# Reshaping a nanobody interface against a DUF1844 protein

The target is a DUF1844 domain-containing protein from unclassified Deltaproteobacteria. All structures and binding effects here are predicted by computation, not measured in a laboratory.

Target sequence: MGKGPPSLGAPRFLDLVHSLQMGAMVGLGMIQGPGGKRPPVDLPGAKDAIDLLGVLQEKTKGNLTKEEEDVLREGLYHLRMGYMALMNAPPAGHEKGGNQR

Starting nanobody: DVQLVESGGGLVQPGGSLRLSCAASGDISSIWIMGWYRQAPGKQRELVATITSAGSTYYADSVKGRFTISRDNAKNTVYLQMNSLRPEDTAVYYCNALSVTSSSPGRQYWGQGTLVTVSS

Predicted structure:
Amino acid sequence: MGKGPPSLGAPRFLDLVHSLQMGAMVGLGMIQGPGGKRPPVDLPGAKDAIDLLGVLQEKTKGNLTKEEEDVLREGLYHLRMGYMALMNAPPAGHEKGGNQR
Amino acid sequence: DVQLVESGGGLVQPGGSLRLSCAASGDISSIWIMGWYRQAPGKQRELVATITSAGSTYYADSVKGRFTISRDNAKNTVYLQMNSLRPEDTAVYYCNALSVTSSSPGRQYWGQGTLVTVSS
Repeated sequence: MGKGPPSLGAPRFLDLVHSLQMGAMVGLGMIQGPGGKRPPVDLPGAKDAIDLLGVLQEKTKGNLTKEEEDVLREGLYHLRMGYMALMNAPPAGHEKGGNQR
Repeated sequence: DVQLVESGGGLVQPGGSLRLSCAASGDISSIWIMGWYRQAPGKQRELVATITSAGSTYYADSVKGRFTISRDNAKNTVYLQMNSLRPEDTAVYYCNALSVTSSSPGRQYWGQGTLVTVSS
């Protein structure tokens, strides 16, 4: 058995989402470090975090508030766009109704 | 480009409150996240709080429960309400905006900074 119920201030679903998004942003070099320097880019780590956010979105489909759904969708959109920009991939594929190579 | 204009810094006693404001203007349609960083003398700049355009917030552990970030989307302005201020909150506070586009993986814009001094 685990400990008793969480106390005031227990993590919410959005706290988990934010943690993964922050990890991805750091890996993509979106967050400047101390002195204005960006951390080294870690594309494999960023991709892992983005993929986990995608898994969360799929596994929670139909069970999110509108706010939770919008935040997750917003984060995935921007993180995937930033990831593709670093890979120098063309951005247009998603706007054509999901037509991929 | 994006311009960020900060206000609200000043001198306050421990336990006091201040409210910082940051208004964004220019090409703001691609802004995903706005927030505040701070830098104390001799220290590295650190993240304080962020808010996304969808309203998701994040706080550094050192300020949770004392600081509140909010956003007025109609004015493209973010606020940092700082309560229960401590001497260790003394720093220059910088507004930050993160923009992401299909051709740029992330571009940060910075305000000029506003000094917050917490001293008895």

Numbering is sequential along each chain, not by an antibody scheme.

The starting design sits across a largely helical surface. In CDR1, Trp32 lies against target Met25, Gly75, His78 and Leu79, with Ile33 also touching Met25. Trp32 and the CDR2 residues Thr52, Ser53 and Ala54 all hydrogen-bond to target Glu74. CDR3 covers target Met30, Met81 and nearby residues. This design is the current lead until another surpasses it.

## Design 1: T101Y and S102W

With T101Y and S102W in CDR3, the nanobody is predicted to bind far worse than the starting design. Thr101 only grazes target Met81 and Ala85, while Ser102 rests against Met81. The variant cannot be placed reliably. Adjacent bulky rings may crowd the loop, but neither can be blamed individually.

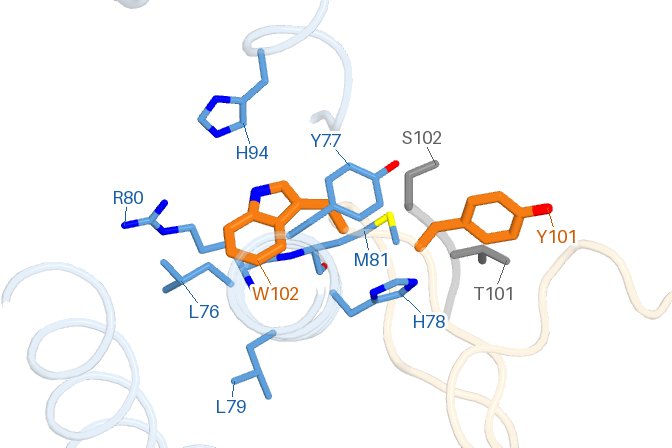
T101Y and S102W near target His78 and Met81, overlaid on the earlier pose, with old side chains gray, new ones orange and target residues blue. Dashes in these pictures mark polar contacts in a single prediction; the text counts only contacts that most of the models share.

## Design 2: T52Q and S102W

Pairing T52Q with S102W scores far above the starting design. The longer Gln52 hydrogen-bonds to target Gln21 instead of Glu74. Trp102 keeps the Met81 contact and adds Met84, flexible nonpolar partners that suit an indole ring. Binder Ala54 also gains target Asp70, although Trp32, Ser53 and Gln108 each lose a hydrogen bond. The substitutions share the credit and enter the current lead.

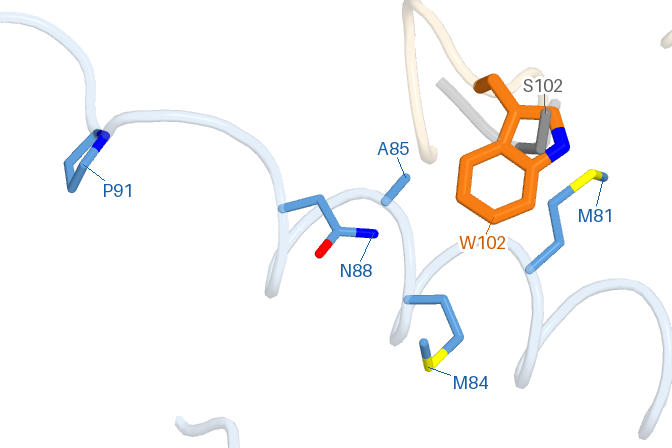
S102W beside target Met81, Met84 and Ala85.

## Design 3: T101E, W102N and R107L

T101E, W102N and R107L together score about level with the current lead, which stays. None of the new residues touches the target consistently. The tryptophan's methionine contacts vanish, and binder Val100 and Pro105 lose target Met81 and Ala85, respectively. Trp102 may therefore be dispensable, unless the other substitutions compensate.

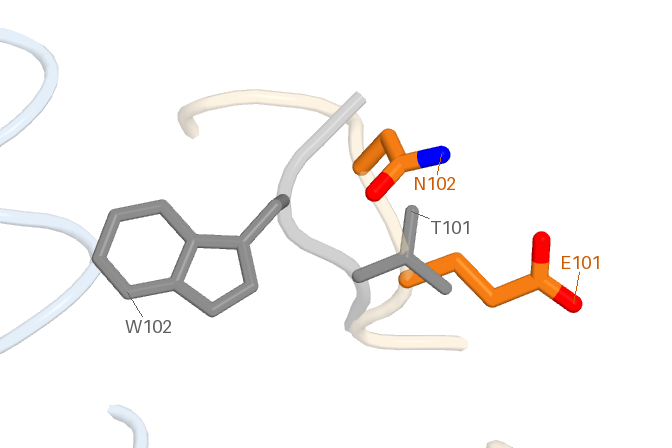
W102N and T101E, with the old binder overlaid on the new pose and no target residue close enough to draw.

## Design 4: T101Y

T101Y alone underperforms severely in silico. Thr101 merely brushes target Ala85, and the tyrosine variant has no dependable binding position. With so little contact to lose, the cause may be a disturbed CDR3 shape.

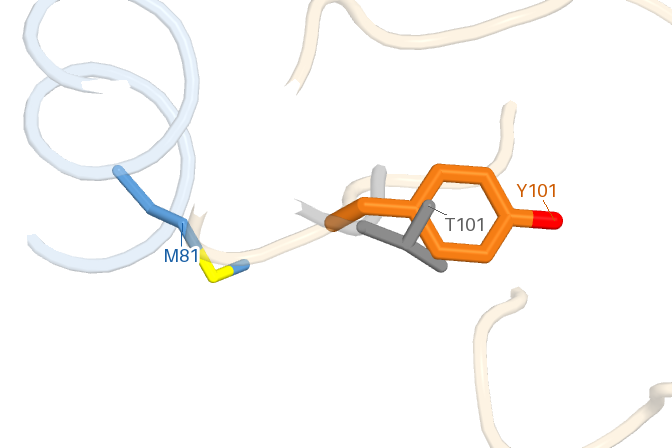
T101Y near target Met81, overlaid on the earlier pose.

## Design 5: A54K, S56T and Q108L

Combining A54K, S56T and Q108L gives a design predicted to bind much more weakly. In the current lead, Ala54 nestles against target Asp70, Val71 and Glu74, Ser56 hydrogen-bonds to Glu67, and Gln108 to the backbone of Gln32. The variant's placement is uncertain. Lysine could be too long for the alanine's niche despite the surrounding acids, and leucine cannot form side-chain hydrogen bonds.

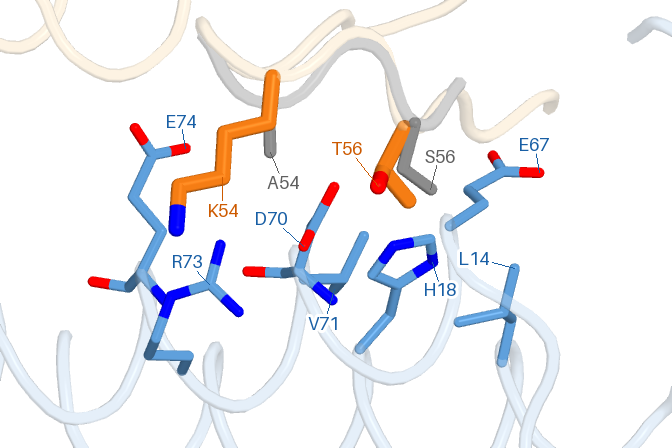
A54K and S56T near target Glu67, Asp70, Val71 and Glu74, overlaid on the earlier pose.

## Design 6: Y58K

The CDR2 substitution Y58K is predicted to bind more tightly. Tyr58 leans against target His18, whereas lysine hardly reaches it, so added contact does not explain the gain. A positive charge may suit the vicinity of target Asp15, though no salt bridge appears. Lys58 joins the current lead.

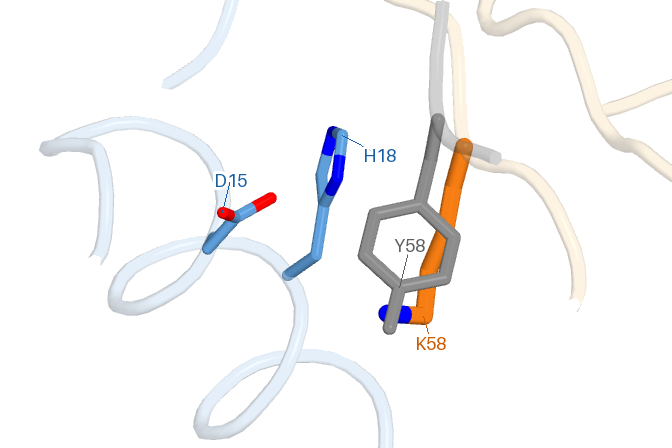
Y58K beside target Asp15 and His18.

## Design 7: T101Y

On the Lys58 background, T101Y scores below the current lead. Tyrosine skims target Met81 and Ala85 just as threonine does, while binder Trp102 loses Met84 and Pro105 loses Ala85. The ring seems to unsettle its neighbors without adding contact of its own.

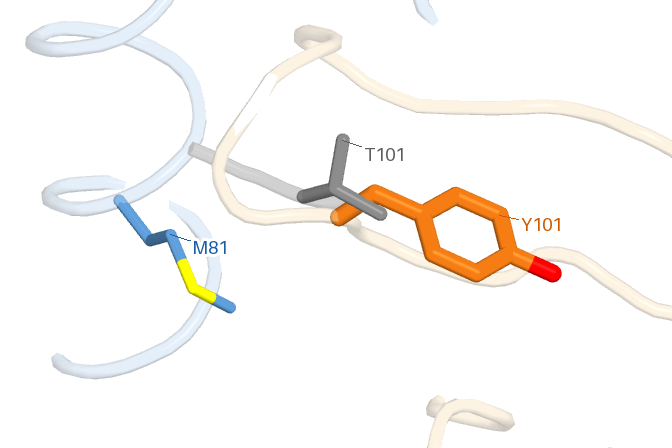
T101Y near target Met81.

## Design 8: G55Y

G55Y is predicted to bind far worse. Gly55 makes only faint contact with target Glu67, and the variant finds no convincing placement. Glycine permits backbone angles that are difficult for other residues, which this CDR2 turn may need.

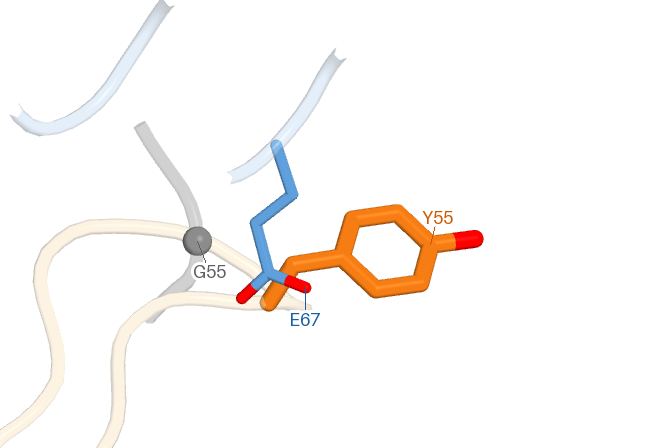
G55Y near target Glu67, overlaid on the earlier pose.

## Design 9: W32S, A54N and T101A

The trio W32S, A54N and T101A scores far below the current lead, and its binding mode is unresolved. Serine cannot cover the surface that Trp32 spans from target Met25 to Leu79, and asparagine enlarges the closely confined Ala54. Either seems likelier to matter than trimming the peripheral Thr101.

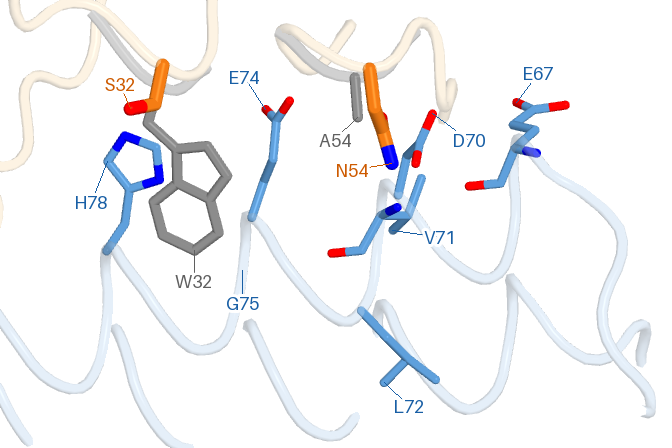
W32S and A54N near target Val71, Glu74, Gly75 and His78, overlaid on the earlier pose.

## Design 10: Q52L and G106R

With Q52L and G106R, the nanobody underperforms badly in silico and cannot be positioned with confidence. Leucine lacks the amide that bonds to target Gln21. Arginine adds bulk and charge where Gly106 grazes nonpolar Met30. Either could be responsible.

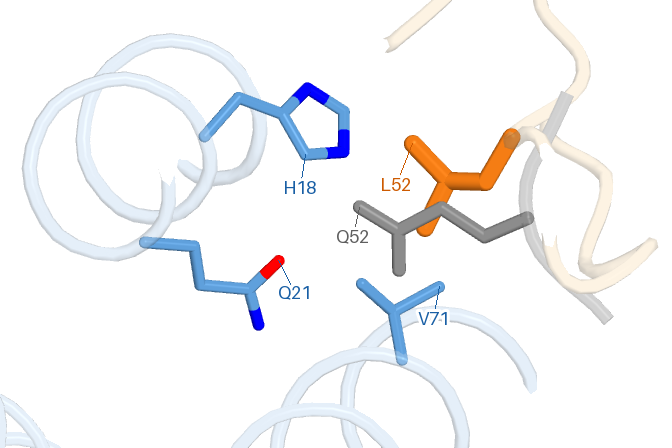
Q52L near target His18, Gln21 and Val71.

## Design 11: S56Y, T101Y and G106A

Together, S56Y, T101Y and G106A outperform the current lead in silico. Ser56, by now hydrogen-bonded to target His18, gives way to a ring that lies against Leu14, His18 and Val71 and hydrogen-bonds to Asp15. Tyrosine suits this nonpolar patch with a polar rim. Ala106 adds a methyl group against target Met30.

Tyr101 still makes little contact, and binder Trp102 and Pro105 again lose some of theirs. The gain therefore probably comes from position 56, 106 or both. All three substitutions are carried forward.

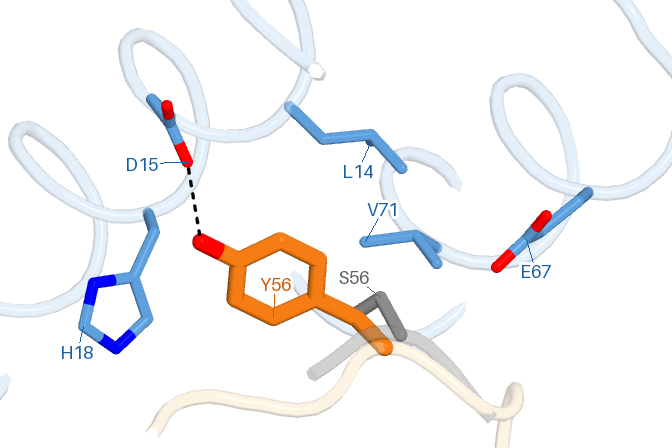
S56Y among target Leu14, Asp15, His18 and Val71.

## Design 12: K58N and S103F

K58N with S103F is predicted to bind about as well as the current lead, which is retained. Asn58 rests on target His18, as Lys58 now does, suggesting that positive charge is not essential here. Phe103 only brushes target Ala85 and Asn88, gaining little over serine.

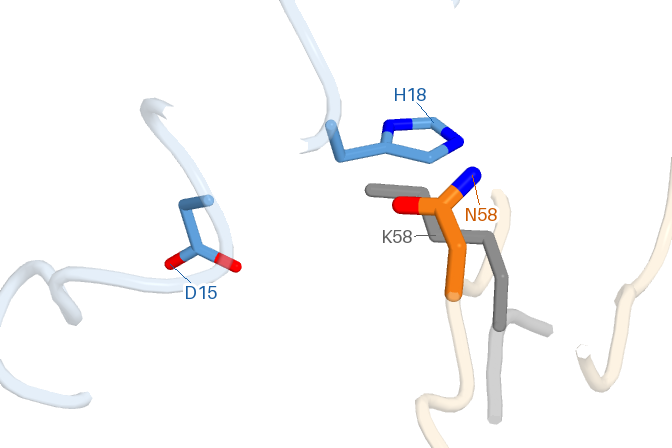
K58N beside target Asp15 and His18.

## Design 13: Y56S and Y101D

The pair Y56S and Y101D is predicted to bind much more weakly, with no trustworthy placement. Serine gives up the ring that spans target Leu14, His18 and Val71 and bonds to Asp15. Earlier leads manage with Ser56, however, so the new charge at position 101, near target Met81, may also contribute.

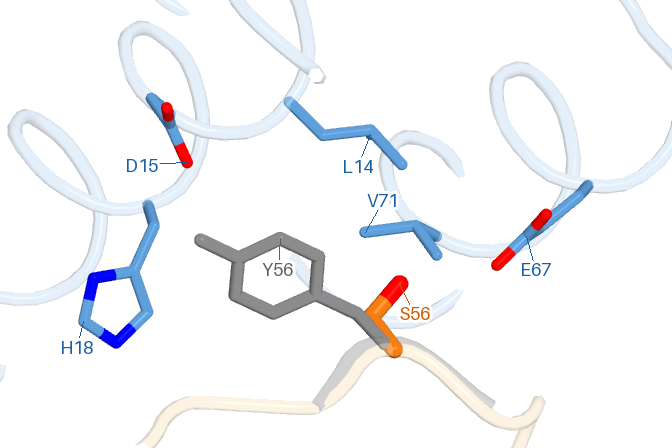
Y56S near target Leu14, Asp15, His18 and Val71, overlaid on the earlier pose.

## Design 14: I31Y and S104H

I31Y with S104H scores far below the current lead. Binder position 31 makes no lasting target contact with either side chain, and position 104 only skims Ala85 before and after. The contacts do not explain this large drop.

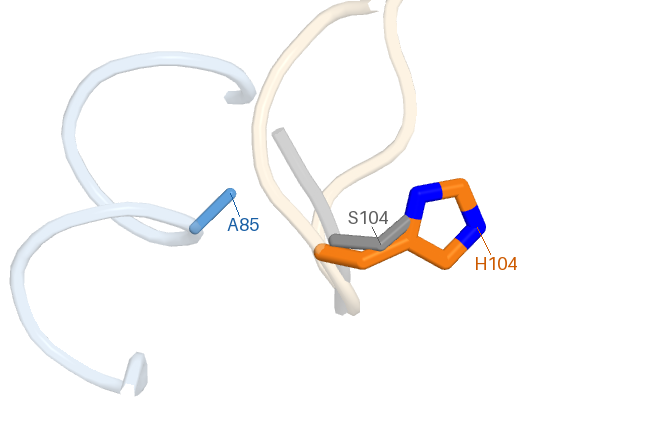
S104H near target Ala85.

## Design 15: S53P, K58R and A106G

A design carrying S53P, K58R and A106G is predicted to bind far worse, and it sits differently on the target. Proline removes Ser53's hydrogen bond to target Glu74, Gly106 no longer rests on Met30, and Ala54 loses its side-on contact with Glu74. Arg58 ends up away from His18, against target Tyr77 and Arg73, and forms a salt bridge with Glu74. That bridge apparently cannot offset the lost contacts and the like charge of Arg73.

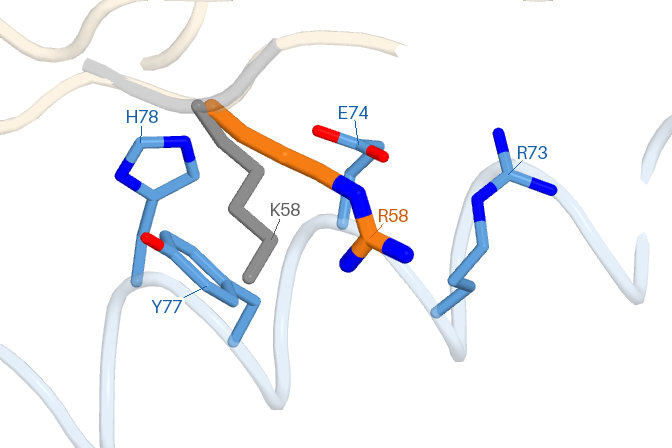
K58R near target Arg73, Glu74 and Tyr77, with the old binder overlaid on the new pose.

## Design 16: A54G and V100K

A54G with V100K underperforms sharply in silico, leaving the binding mode uncertain. Glycine removes the methyl group beside target Asp70, Val71 and Glu74. Lysine introduces charge where Val100 sits among target Met30, His78 and Met81, which is probably costly, although the two effects cannot be separated.

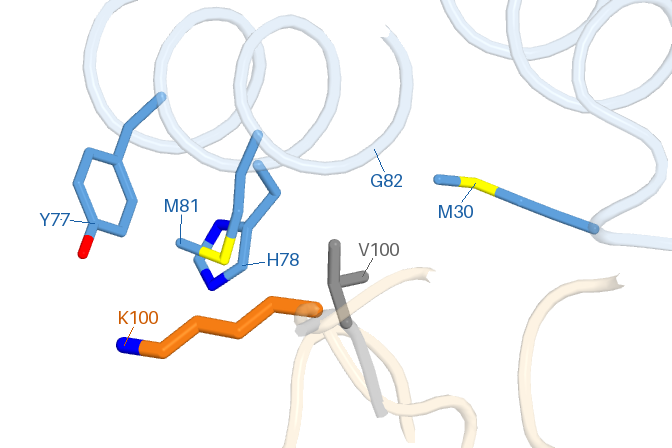
V100K near target Met30, His78 and Met81, overlaid on the earlier pose.

## The final design

Design 11 is the best overall, carrying T52Q, S56Y, Y58K, T101Y, S102W and G106A. It is predicted to bind far better than the starting design, with a confidently modelled interface.

Final sequence: DVQLVESGGGLVQPGGSLRLSCAASGDISSIWIMGWYRQAPGKQRELVATIQSAGYTKYADSVKGRFTISRDNAKNTVYLQMNSLRPEDTAVYYCNALSVYWSSPARQYWGQGTLVTVSS

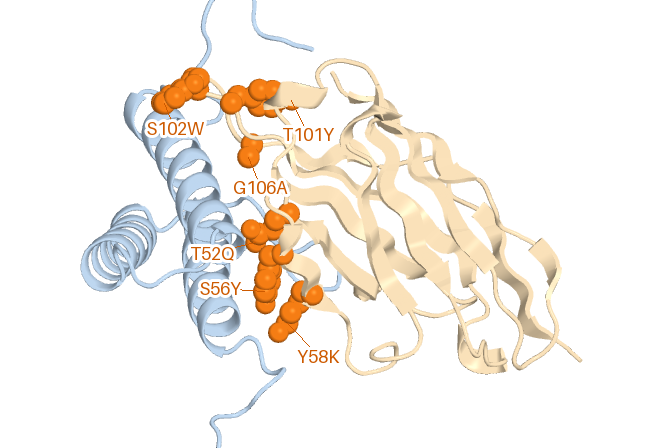
The final complex, with the target pale blue, the binder pale orange and side chains that differ from the start as orange spheres.

## What this target wants from a binder

The predictions favor nonpolar cover for the target's methionines and neighboring helix surface. Binder Trp32 and Ile33 cover Met25, while Leu98, Val100 and Ala106 gather around Met30. Val100 also reaches His78 and Met81, and Pro105 meets Leu86. Trp102 ends up against target Tyr77 and Met81 but may be replaceable.

In CDR2, they favor Gln52 bonding to target Gln21, Ser53 and a compact Ala54 bonding to Glu74, and glycine at 55. Tyrosine at 56 provides both a ring for target Leu14, His18 and Val71 and a hydroxyl for Asp15. At 58, lysine is preferred to tyrosine, and asparagine appears tolerated.

The predictions discourage bulk at 55 and, less certainly because the substitutions come in combinations, shrinking Trp32, resizing Ala54, removing the polar groups at 52 and 53, or placing charge at 100 or 106. Tyr101 is not a feature to copy: it survives alongside other substitutions, but on its own it lowers predicted binding.